# An Antibody Against a Microbacterium DNA Mismatch Repair Protein, Substitution by Substitution

Target, a DNA mismatch repair protein from Microbacterium (possibly one domain of it): MITMDTPELPALAWARVQVVGRGRWRVTDRSGRVLGHVHRVATDRGWRYAAERFHLASRSFRRLGEFWTPDEALECLRYQR

Starting antibody, heavy and light variable domains, each numbered sequentially from its first residue: VH: QVQLQESGGGLVQPRGSLKLSCAASGFTFSFYTMNWVRQAPGKGLEWVARIDSFISETATYYADSVRDRFTISRDDSQSMLYLQMNNLKTEDTGIYYCVRSATLSDGDYWGQGTTLTVSS VL: DIQLTQSPSSLAVSAGEKVTMNCKSSQNLYNSAMGKNRLAWYRQKPGQSPKLLIYWASTRESGVPDRFTGSGSGTDFTLTISSVQAEDLAVYYCKQWDQYITFGGGTKLEIK

Here is the predicted structure of the unmutated complex.
Amino acid sequence: MITMDTPELPALAWARVQVVGRGRWRVTDRSGRVLGHVHRVATDRGWRYAAERFHLASRSFRRLGEFWTPDEALECLRYQR
Amino acid sequence: QVQLQESGGGLVQPRGSLKLSCAASGFTFSFYTMNWVRQAPGKGLEWVARIDSFISETATYYADSVRDRFTISRDDSQSMLYLQMNNLKTEDTGIYYCVRSATLSDGDYWGQGTTLTVSS
Amino acid sequence: DIQLTQSPSSLAVSAGEKVTMNCKSSQNLYNSAMGKNRLAWYRQKPGQSPKLLIYWASTRESGVPDRFTGSGSGTDFTLTISSVQAEDLAVYYCKQWDQYITFGGGTKLEIK
């Protein structure tokens, strides 16, 4: 199996963000646990950013909400379970 | 502590150009959407431009009053926000504020402002 | 664009009185994902930059006295000052930050 080597972006105090696809970012906490994804969505009024929670037990993502800014989507992952 | 400090204001003739700067500190600048907001003398507050973080590939948005004349940009390595203003008009006169908008968990932060005067 | 209409445009009251001012939005500001409205209130004292008082319609910013209360939802919002003090002489602005940032025209508060 070939592991994908994704360049690491600047870190927040509480998380790291990695590109994992076109318009999709993985958010991990500082210990390496996956918190979820941010997914960019095109709309007729511009870009929106979906926050998706990763649930380890089911190994799946659940949409938490959509936001007009990526920083709100990141904070949604930080504070919402 | 979040801090924003604008600079680069001054006196410019109509149709002139000027570039404003904002130095940011106390937060991971590259992750945040940033804005310019202005206020004409004795008038209310007017949003000017927005630039998103690297996640949006730094998408930019402008008020109709400044579209095609102003360019917002950022340098994440230096934590700097910029506003290039071309073809300036007297109605562009005012105080220009660097603003990090309120987030889900935090209020917004404003600099002290820098003054632009467009006068012949 | 979302328009914010503030009323009244100005008012004058005596210290200790209650003040209510309104902000009406042309579009619903409720964010269903967060269960909160994208509306904020600012105080701008003469010669100073705007200072955030309230965000998410009713959340008081740190250090803001509890005499300032934000309320309302959807398109209609209210800032209330329960007992006005001399330092509250200012212009008050509402702001929304849904897609873009839009400000109301302001309400000027004078102390008799």
């Amino acid at each position: 199996m070939i592991t994908m080597d994704t360049p690491e972006l600047p870190a927040l105090a509480w998380a790291r963000v990695q590109v994992v696809g076109r318009g999709r970012w993985r958010v991990t906490d500082r210990s390496g646990r996956v918190l979820g994804h941010v997914h960019r969505v095109a709309t007729d009024r511009g870009w929106r950013y979906a926050a998706e929670r990763f649930h380890l037990a089911s190994r799946s993502f659940r949409r938490l909400g959509e936001f007009w800014t990526p920083d709100e989507a990141l904070e949604c992952l930080r504070y919402q379970r | 502590q979040v801090q924003l400090q604008e600079s680069g204001g001054g006196l410019v003739q109509p149709r002139g150009s000027l570039k404003l700067s904002c130095a940011a500190s106390g937060f991971t600048f590259s992750f945040y959407t940033m804005n310019w907001v202005r206020q004409a003398p004795g008038k209310g507050l007017e949003w000017v431009a927005r630039i998103d973080s690297f996640i949006s590939e730094t998408a930019t948005y402008y008020a109709d009053s400044v579209r095609d004349r102003f360019t917002i940009s950022r340098d994440d390595s230096q934590s700097m926000l910029y506003l290039q203003m071309n073809n300036l008009k007297t109605e562009d006169t005012g105080i220009y504020y660097c603003v990090r908008s309120a987030t889900l968990s935090d209020g917004d932060y404003w600099g002290q402002g820098t003054t632009l005067t467009v006068s012949s | 664009d979302i328009q914010l209409t503030q009323s009244p445009s100005s008012l004058a009251v005596s210290a200790g009185e209650k003040v209510t001012m309104n902000c009406k939005s042309s579009q619903n500001l409720y964010n269903s994902a967060m269960g909160k409205n994208r509306l904020a209130w600012y105080r701008q004292k003469p010669g100073q930059s705007p200072k955030l008082l309230i965000y998410w319609a009713s959340t008081r910013e740190s250090g803001v006295p509890d005499r300032f209360t934000g309320s309302g939802s959807g398109t209609d919002f209210t800032l209330t000052i329960s007992s006005v003090q001399a330092e509250d002489l200012a212009v008050y602005y509402c702001k929304q930050w849904d897609q873009y940032i839009t400000f109301g025209g302001g309400t000027k508060l004078e102390i008799k």

Every structure and every binding effect described here is a computed prediction; nothing has been measured.

## 1. Light Gln27Thr

The first mutant carries one substitution in CDR-L1 of the starting antibody, light Gln27Thr. The modelled interface holds level, and the working design keeps Gln27. In the model, Gln27 only grazes Arg45 of the target, and Thr27 makes no lasting contact at all. The likely reason for the flat result is that a side chain at the margin has little to lose.

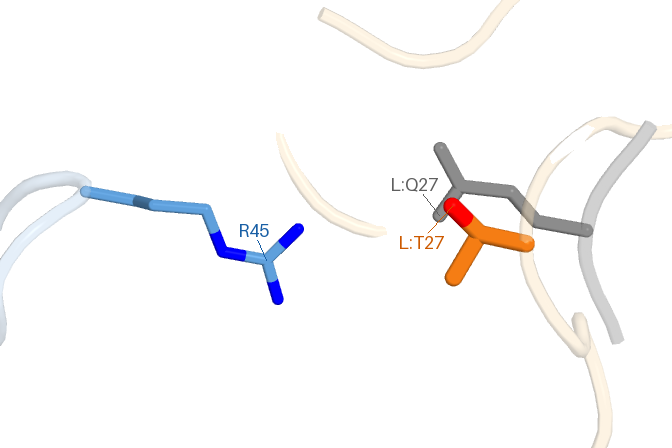
Light Gln27Thr near target Arg45, with the old side chain in gray, the new one in orange and the target in blue. Each close-up shows one of several predicted models, with close polar atoms joined by dashes; a bond that most other predictions lack is treated as absent in the text.

## 2. Heavy Glu57Pro with light Met34Phe

This mutant combines heavy Glu57Pro in CDR-H2 with light Met34Phe in CDR-L1. The modelled interface improves by a large margin, so both substitutions enter the working design. Glu57 forms a salt bridge with target Arg40; Pro57 gives that up, but its backbone hydrogen-bonds to the same arginine. Met34 lies against target Gln80, whereas Phe34 reaches Phe67 and Cys76. Elsewhere, heavy Asp52 gains a hydrogen bond to Tyr49 and contact with Pro70, while heavy Leu104 loses Phe67 and Cys76. The broader aromatic surface of Phe34 may help, but the two substitutions arrive together and neither can be credited alone.

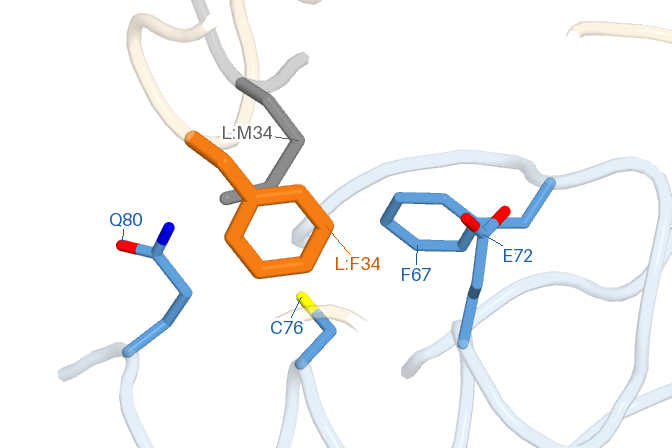
Light Met34Phe beside target residues Phe67, Glu72, Cys76 and Gln80.

## 3. Heavy Ser53Leu

Here the substitution is heavy Ser53Leu, in CDR-H2. The modelled interface deteriorates, and Ser53 is retained. Serine only skims target Pro70 and Asp71, while Leu53 settles firmly against both. That local gain comes with losses nearby: heavy Phe54 leaves Val17, heavy Ile55 leaves Tyr49 and heavy Ser105 leaves Tyr79. One plausible reason is that a greasy leucine is poorly matched to the charged Asp71. More contact at one position does not guarantee a better interface overall.

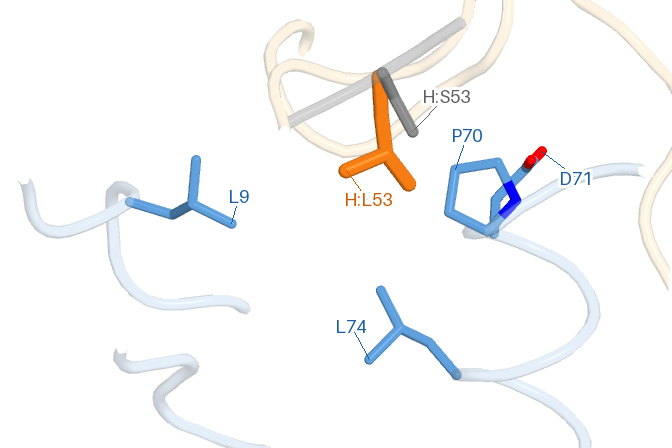
Heavy Ser53Leu near target residues Leu9, Pro70, Asp71 and Leu74.

## 4. Heavy Thr28Asn and Asp52Arg with light Arg38Ser

Three substitutions come together: heavy Thr28Asn in CDR-H1, heavy Asp52Arg in CDR-H2 and light Arg38Ser in CDR-L1. The modelled interface deteriorates severely, and none is kept. In the working design, Thr28 brushes Pro10, Ala11 and Leu12 of the target, Asp52 hydrogen-bonds to Tyr49 and rests on Pro70, and Arg38 forms a salt bridge with Glu72. The mutant's binding pose is too uncertain for its new contacts to be read. Losing the charge pairing with Glu72 probably hurts, although the separate effects cannot be untangled.

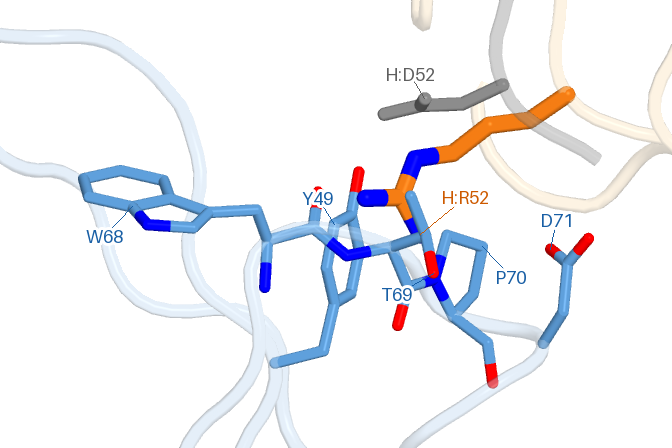
Heavy Asp52Arg, laid onto the earlier design's pose, near target residues Tyr49, Trp68, Thr69, Pro70 and Asp71.

## 5. Heavy Ser30Gly

The next mutant trims a side chain in CDR-H1: heavy Ser30Gly. No real change appears in the modelled interface, so Ser30 remains. Serine makes only slight contact with target Pro10, and glycine, which has no side chain beyond a hydrogen, makes none that lasts. The small hydroxyl group probably contributes little here.

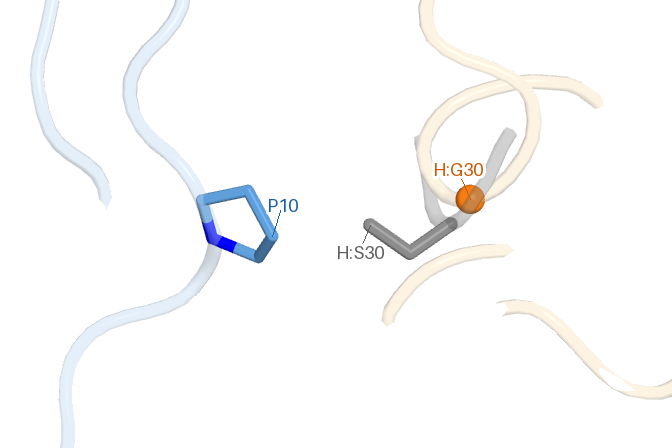
Heavy Ser30Gly beside target Pro10.

## 6. Heavy Ser56Pro and Pro57Glu with light Phe34Met

This mutant joins heavy Ser56Pro and heavy Pro57Glu, neighbours in CDR-H2, to light Phe34Met in CDR-L1. The modelled interface is essentially unchanged, and the working design keeps Ser56, Pro57 and Phe34. Pro56 reaches target Leu9 and Trp25, and Glu57 regains the salt bridge with Arg40. Met34 gives up Phe67 and Cys76 and just touches Gln80, while heavy Leu104 picks up Phe67 and Cys76 instead. Gains and losses may simply balance. The result is also a caution: both substitutions from the second mutant are reversed here without a clear penalty, albeit alongside Pro56, so their benefit may depend on context.

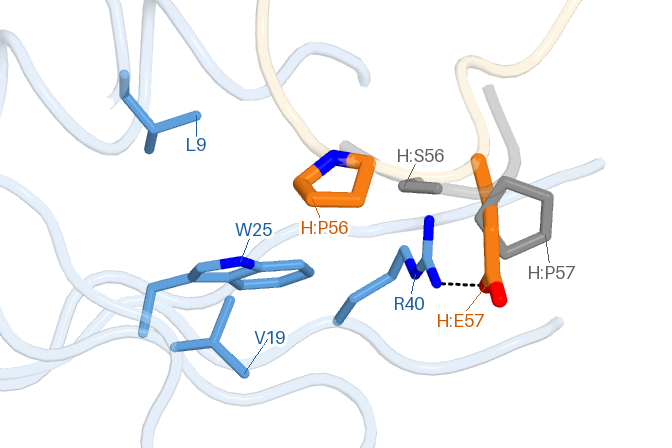
Heavy Ser56Pro and Pro57Glu near target residues Leu9, Val19, Trp25 and Arg40.

## 7. Heavy Phe54Lys

A single substitution in CDR-H2 follows, heavy Phe54Lys. It makes the modelled interface deteriorate drastically, and Phe54 stays. The phenylalanine lies against a mostly nonpolar patch of the target formed by Leu9, Val17, Trp25, Pro70 and Leu74. Lys54 holds none of these contacts. The inference is straightforward: a positively charged side chain is a poor substitute for an aromatic one on a greasy surface. Because nothing else is altered, the loss traces to this position.

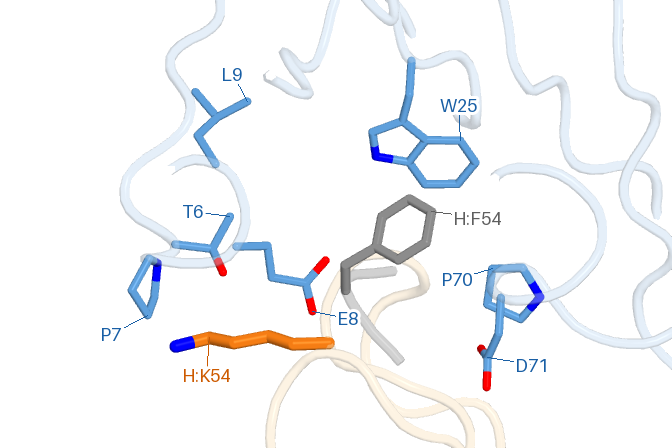
Heavy Phe54Lys near target residues including Leu9, Trp25, Pro70 and Asp71.

## 8. Heavy Ser101Thr

In CDR-H3, the substitution is heavy Ser101Thr, which adds one methyl group. The modelled interface improves, and Thr101 joins the working design. Neither serine nor threonine touches the target steadily. The one recorded shift lies elsewhere, where light Phe34 now also meets target Glu72. The contacts do not explain the gain, but they do show that a position away from the target can still matter to the prediction.

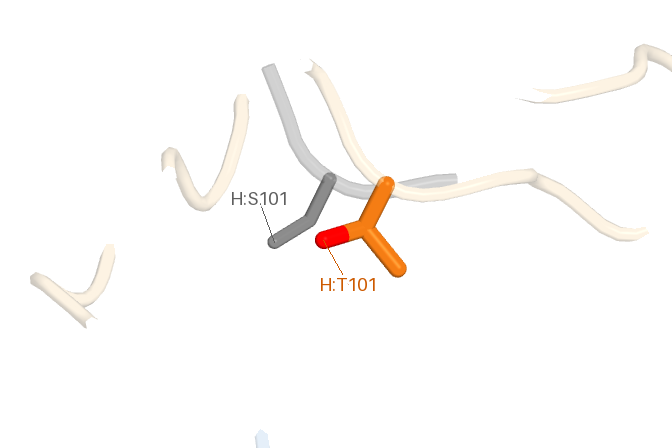
Heavy Ser101Thr, with no target residue close enough to be drawn.

## 9. Heavy Thr58Tyr with light Asp98Val and Tyr100Phe

Three substitutions are combined: heavy Thr58Tyr in CDR-H2, and light Asp98Val and Tyr100Phe in CDR-L3. The result is an improved modelled interface, and all three are carried forward. Their own contacts hardly account for it. Position 58 has no lasting contact before or after, position 98 skims target Trp68 either way, and position 100 loses a faint touch on Arg45. Around them, heavy Phe31 gains Ala11 and heavy Tyr32 gains Asp71, while heavy Phe54 exchanges Pro70 for Pro10. The cause remains open, and no single substitution earns the credit.

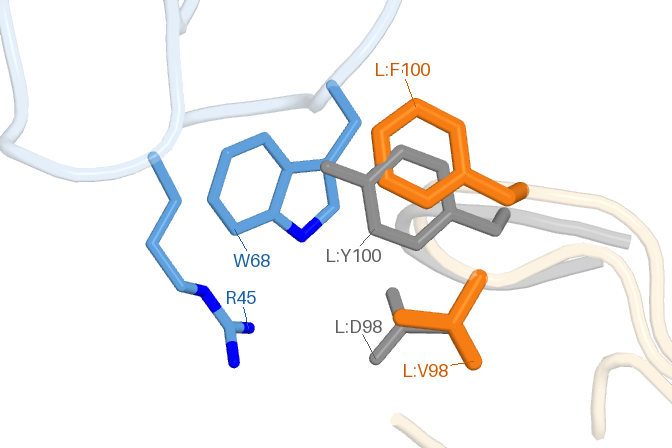
Light Asp98Val and Tyr100Phe near target residues Arg45 and Trp68.

## 10. Heavy Ser30Asp and Tyr32Leu with light Phe34Leu

This mutant carries heavy Ser30Asp and Tyr32Leu in CDR-H1, plus light Phe34Leu in CDR-L1. The modelled interface deteriorates, and all three are dropped. Asp30 sits more firmly on target Pro10 than serine does, and Leu32 still meets Asp71 as tyrosine did. Leu34 keeps Phe67 and Cys76 but loses Glu72 and Gln80. Farther off, heavy Asp52 loses its hydrogen bond to Tyr49. The smaller, non-aromatic leucine at light 34 may explain part of the decline, though the combination leaves this unproven.

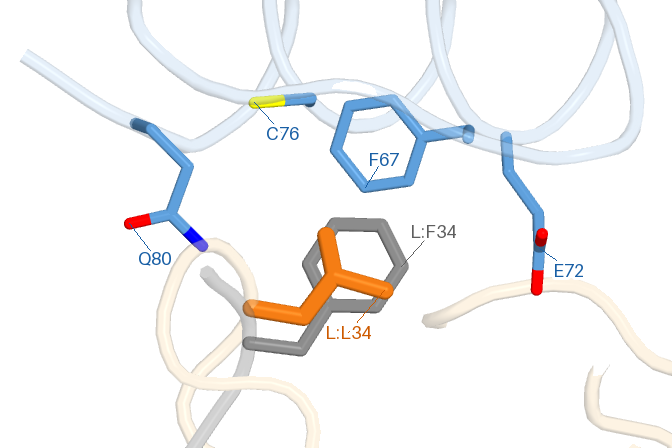
Light Phe34Leu near target residues Phe67, Glu72, Cys76 and Gln80.

## 11. Heavy Asp52Arg with Ile55Val

Both substitutions fall in CDR-H2: heavy Asp52Arg and heavy Ile55Val. The modelled interface deteriorates greatly, and the working design retains Asp52 and Ile55. Before the change, Asp52 hydrogen-bonds to target Tyr49 and touches Pro70, while Ile55 lies on Trp25, Pro70 and Leu74 and its backbone hydrogen-bonds to Trp25. The mutant has no pose reliable enough to interpret. Arg52, which reverses the charge and adds bulk, looks the likelier culprit than the mild trim to valine, but this pairing cannot confirm it.

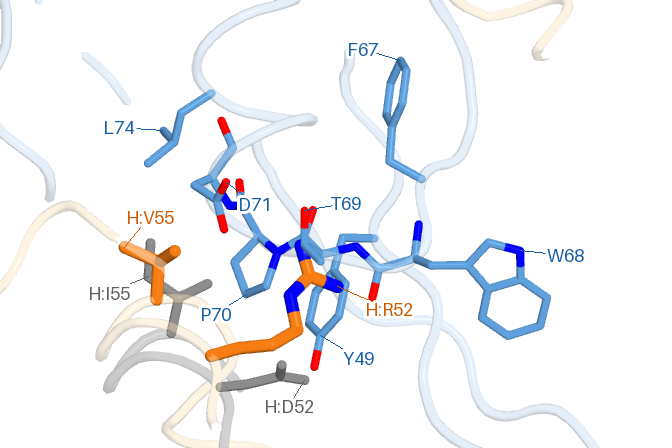
Heavy Asp52Arg and Ile55Val, laid onto the earlier design's pose, near target residues including Tyr49, Trp68, Pro70 and Leu74.

## 12. Heavy Ser56Phe

Only one residue changes in this mutant, through heavy Ser56Phe in CDR-H2. The modelled interface deteriorates sharply, so Ser56 is kept. Serine rests against target Tyr49, and its backbone hydrogen-bonds to Arg40. With Phe56, the predicted placement becomes too unsure to give trustworthy contacts. The probable problem is size: a large aromatic ring replaces a very small side chain.

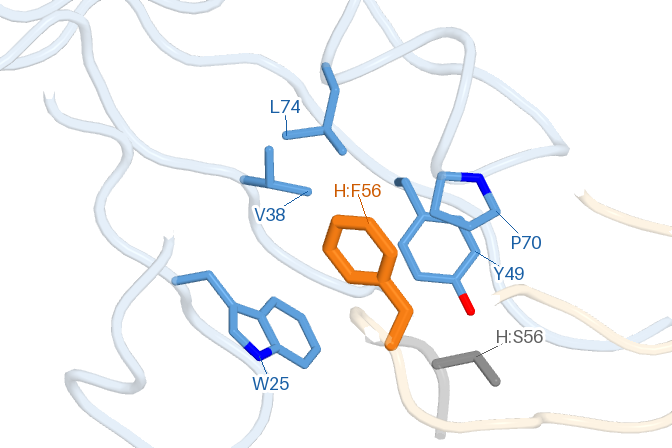
Heavy Ser56Phe near target residues Trp25, Val38, Tyr49, Pro70 and Leu74.

## 13. Heavy Ser56Pro

The substitution here is heavy Ser56Pro, on its own. The modelled interface stays about even, and serine remains in the working design. Pro56 keeps the backbone hydrogen bond to target Arg40 but trades Tyr49 for Leu9 and Trp25. Heavy Phe31 also shifts, leaving Pro10, Ala11 and Val17 for Asp71 and Glu75. A compact, nonpolar proline probably suits Leu9 and Trp25 well enough to offset what is lost.

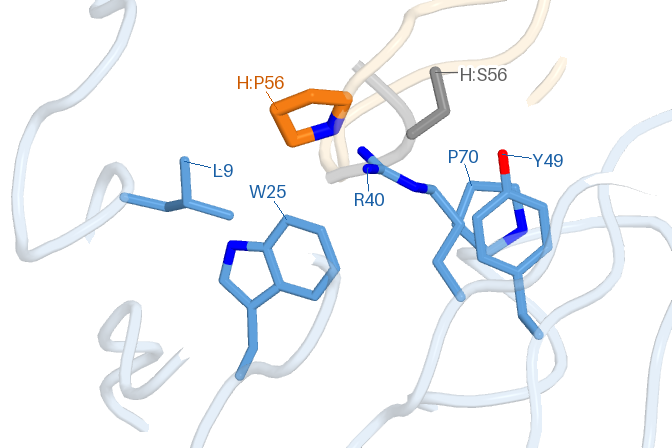
Heavy Ser56Pro near target residues Leu9, Trp25, Arg40, Tyr49 and Pro70.

## 14. Heavy Leu104Asn with light Arg38Phe

This mutant pairs heavy Leu104Asn in CDR-H3 with light Arg38Phe in CDR-L1. The modelled interface deteriorates heavily, and neither substitution is kept. Asn104 retains the backbone hydrogen bond to target Glu75 and adds a side-chain hydrogen bond to the backbone of Glu72, but loses Tyr79. Phe38 merely brushes Glu72, where Arg38 forms a salt bridge. Heavy Phe54 also loses Val17 and Trp25. An uncharged ring cannot replace arginine's charge pairing, which is a likely contributor, though the two effects remain mixed.

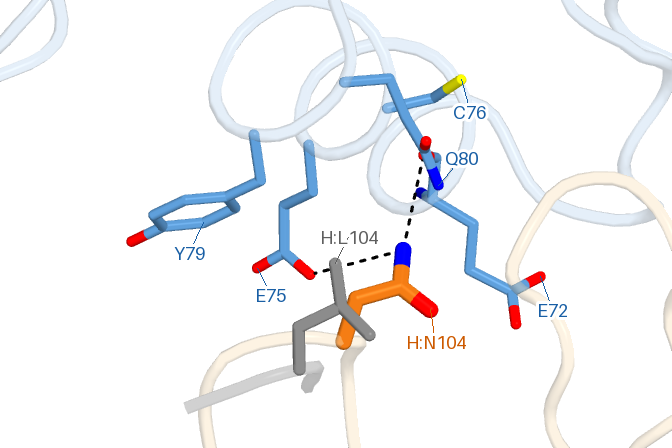
Heavy Leu104Asn near target residues Glu72, Glu75, Cys76, Tyr79 and Gln80.

## 15. Heavy Phe31Lys and Ser56Gly with light Asn31Arg

The substitutions are heavy Phe31Lys in CDR-H1, heavy Ser56Gly in CDR-H2 and light Asn31Arg in CDR-L1. The modelled interface deteriorates markedly, and the working design is left unaltered. Heavy Phe31 covers target Pro10, Ala11, Leu12, Val17 and Leu74; Lys31 keeps only Leu12 and lies near the like-charged Arg78. Gly56 preserves the backbone hydrogen bond to Arg40, and light Arg31 loses a faint touch on Phe67. Placing a positive charge at heavy 31 is the likeliest fault, but the mutant does not isolate it.

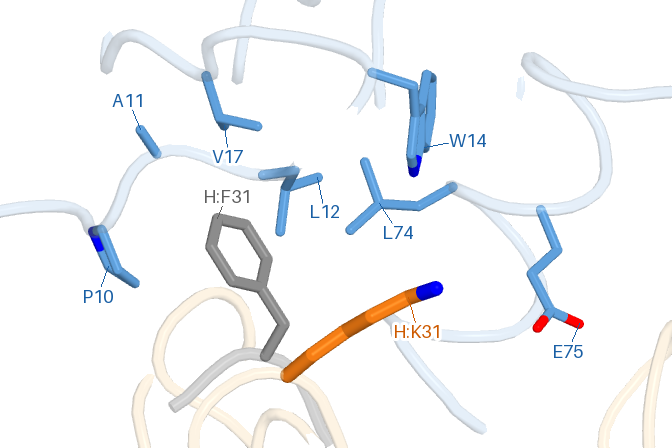
Heavy Phe31Lys near target residues including Pro10, Leu12, Val17 and Leu74.

## The final design

The overall best is the working design from the ninth mutant. It carries heavy Glu57Pro, Thr58Tyr and Ser101Thr, and light Met34Phe, Asp98Val and Tyr100Phe. Its modelled interface is far better than that of the starting antibody.

Final antibody, heavy and light variable domains: VH: QVQLQESGGGLVQPRGSLKLSCAASGFTFSFYTMNWVRQAPGKGLEWVARIDSFISPYATYYADSVRDRFTISRDDSQSMLYLQMNNLKTEDTGIYYCVRTATLSDGDYWGQGTTLTVSS VL: DIQLTQSPSSLAVSAGEKVTMNCKSSQNLYNSAFGKNRLAWYRQKPGQSPKLLIYWASTRESGVPDRFTGSGSGTDFTLTISSVQAEDLAVYYCKQWVQFITFGGGTKLEIK

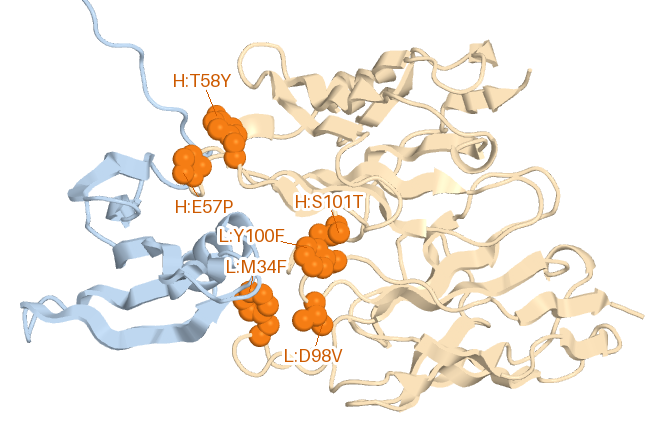
The whole final complex, with the target in pale blue, the binder in pale orange and the side chains that differ from the start as orange spheres.

## What this target wants from a binder

The predictions favor a nonpolar heavy-chain core facing Pro10, Val17, Trp25 and Leu74 of the target. Heavy Phe54 is its clearest requirement, since lysine alone is very costly there. Heavy Phe31 and Ile55 serve the same surface, though their substitutions were tried only in combinations.

Around that core, the predictions favor polar and charged partners. Light Arg38 pairs with Glu72, and both mutants that remove it fare much worse, always with other changes present. Heavy Asp52 bonds to Tyr49, and arginine there accompanies a severe loss both times, again never alone. Heavy Leu104 combines a backbone hydrogen bond to Glu75 with contact on Tyr79; its replacement by asparagine is likewise confounded.

Heavy 56 should stay small: serine and proline are about equal, while phenylalanine is strongly disfavored. Heavy 53 is better as serine than leucine. At light 34, phenylalanine appears in the best design, but methionine returned without clear cost in one combination, so the preference is tentative. Light 27 and heavy 30 tolerate trimming. The benefit of heavy Thr101 is predicted but unexplained, as is that of the trio at heavy 58 and light 98 and 100.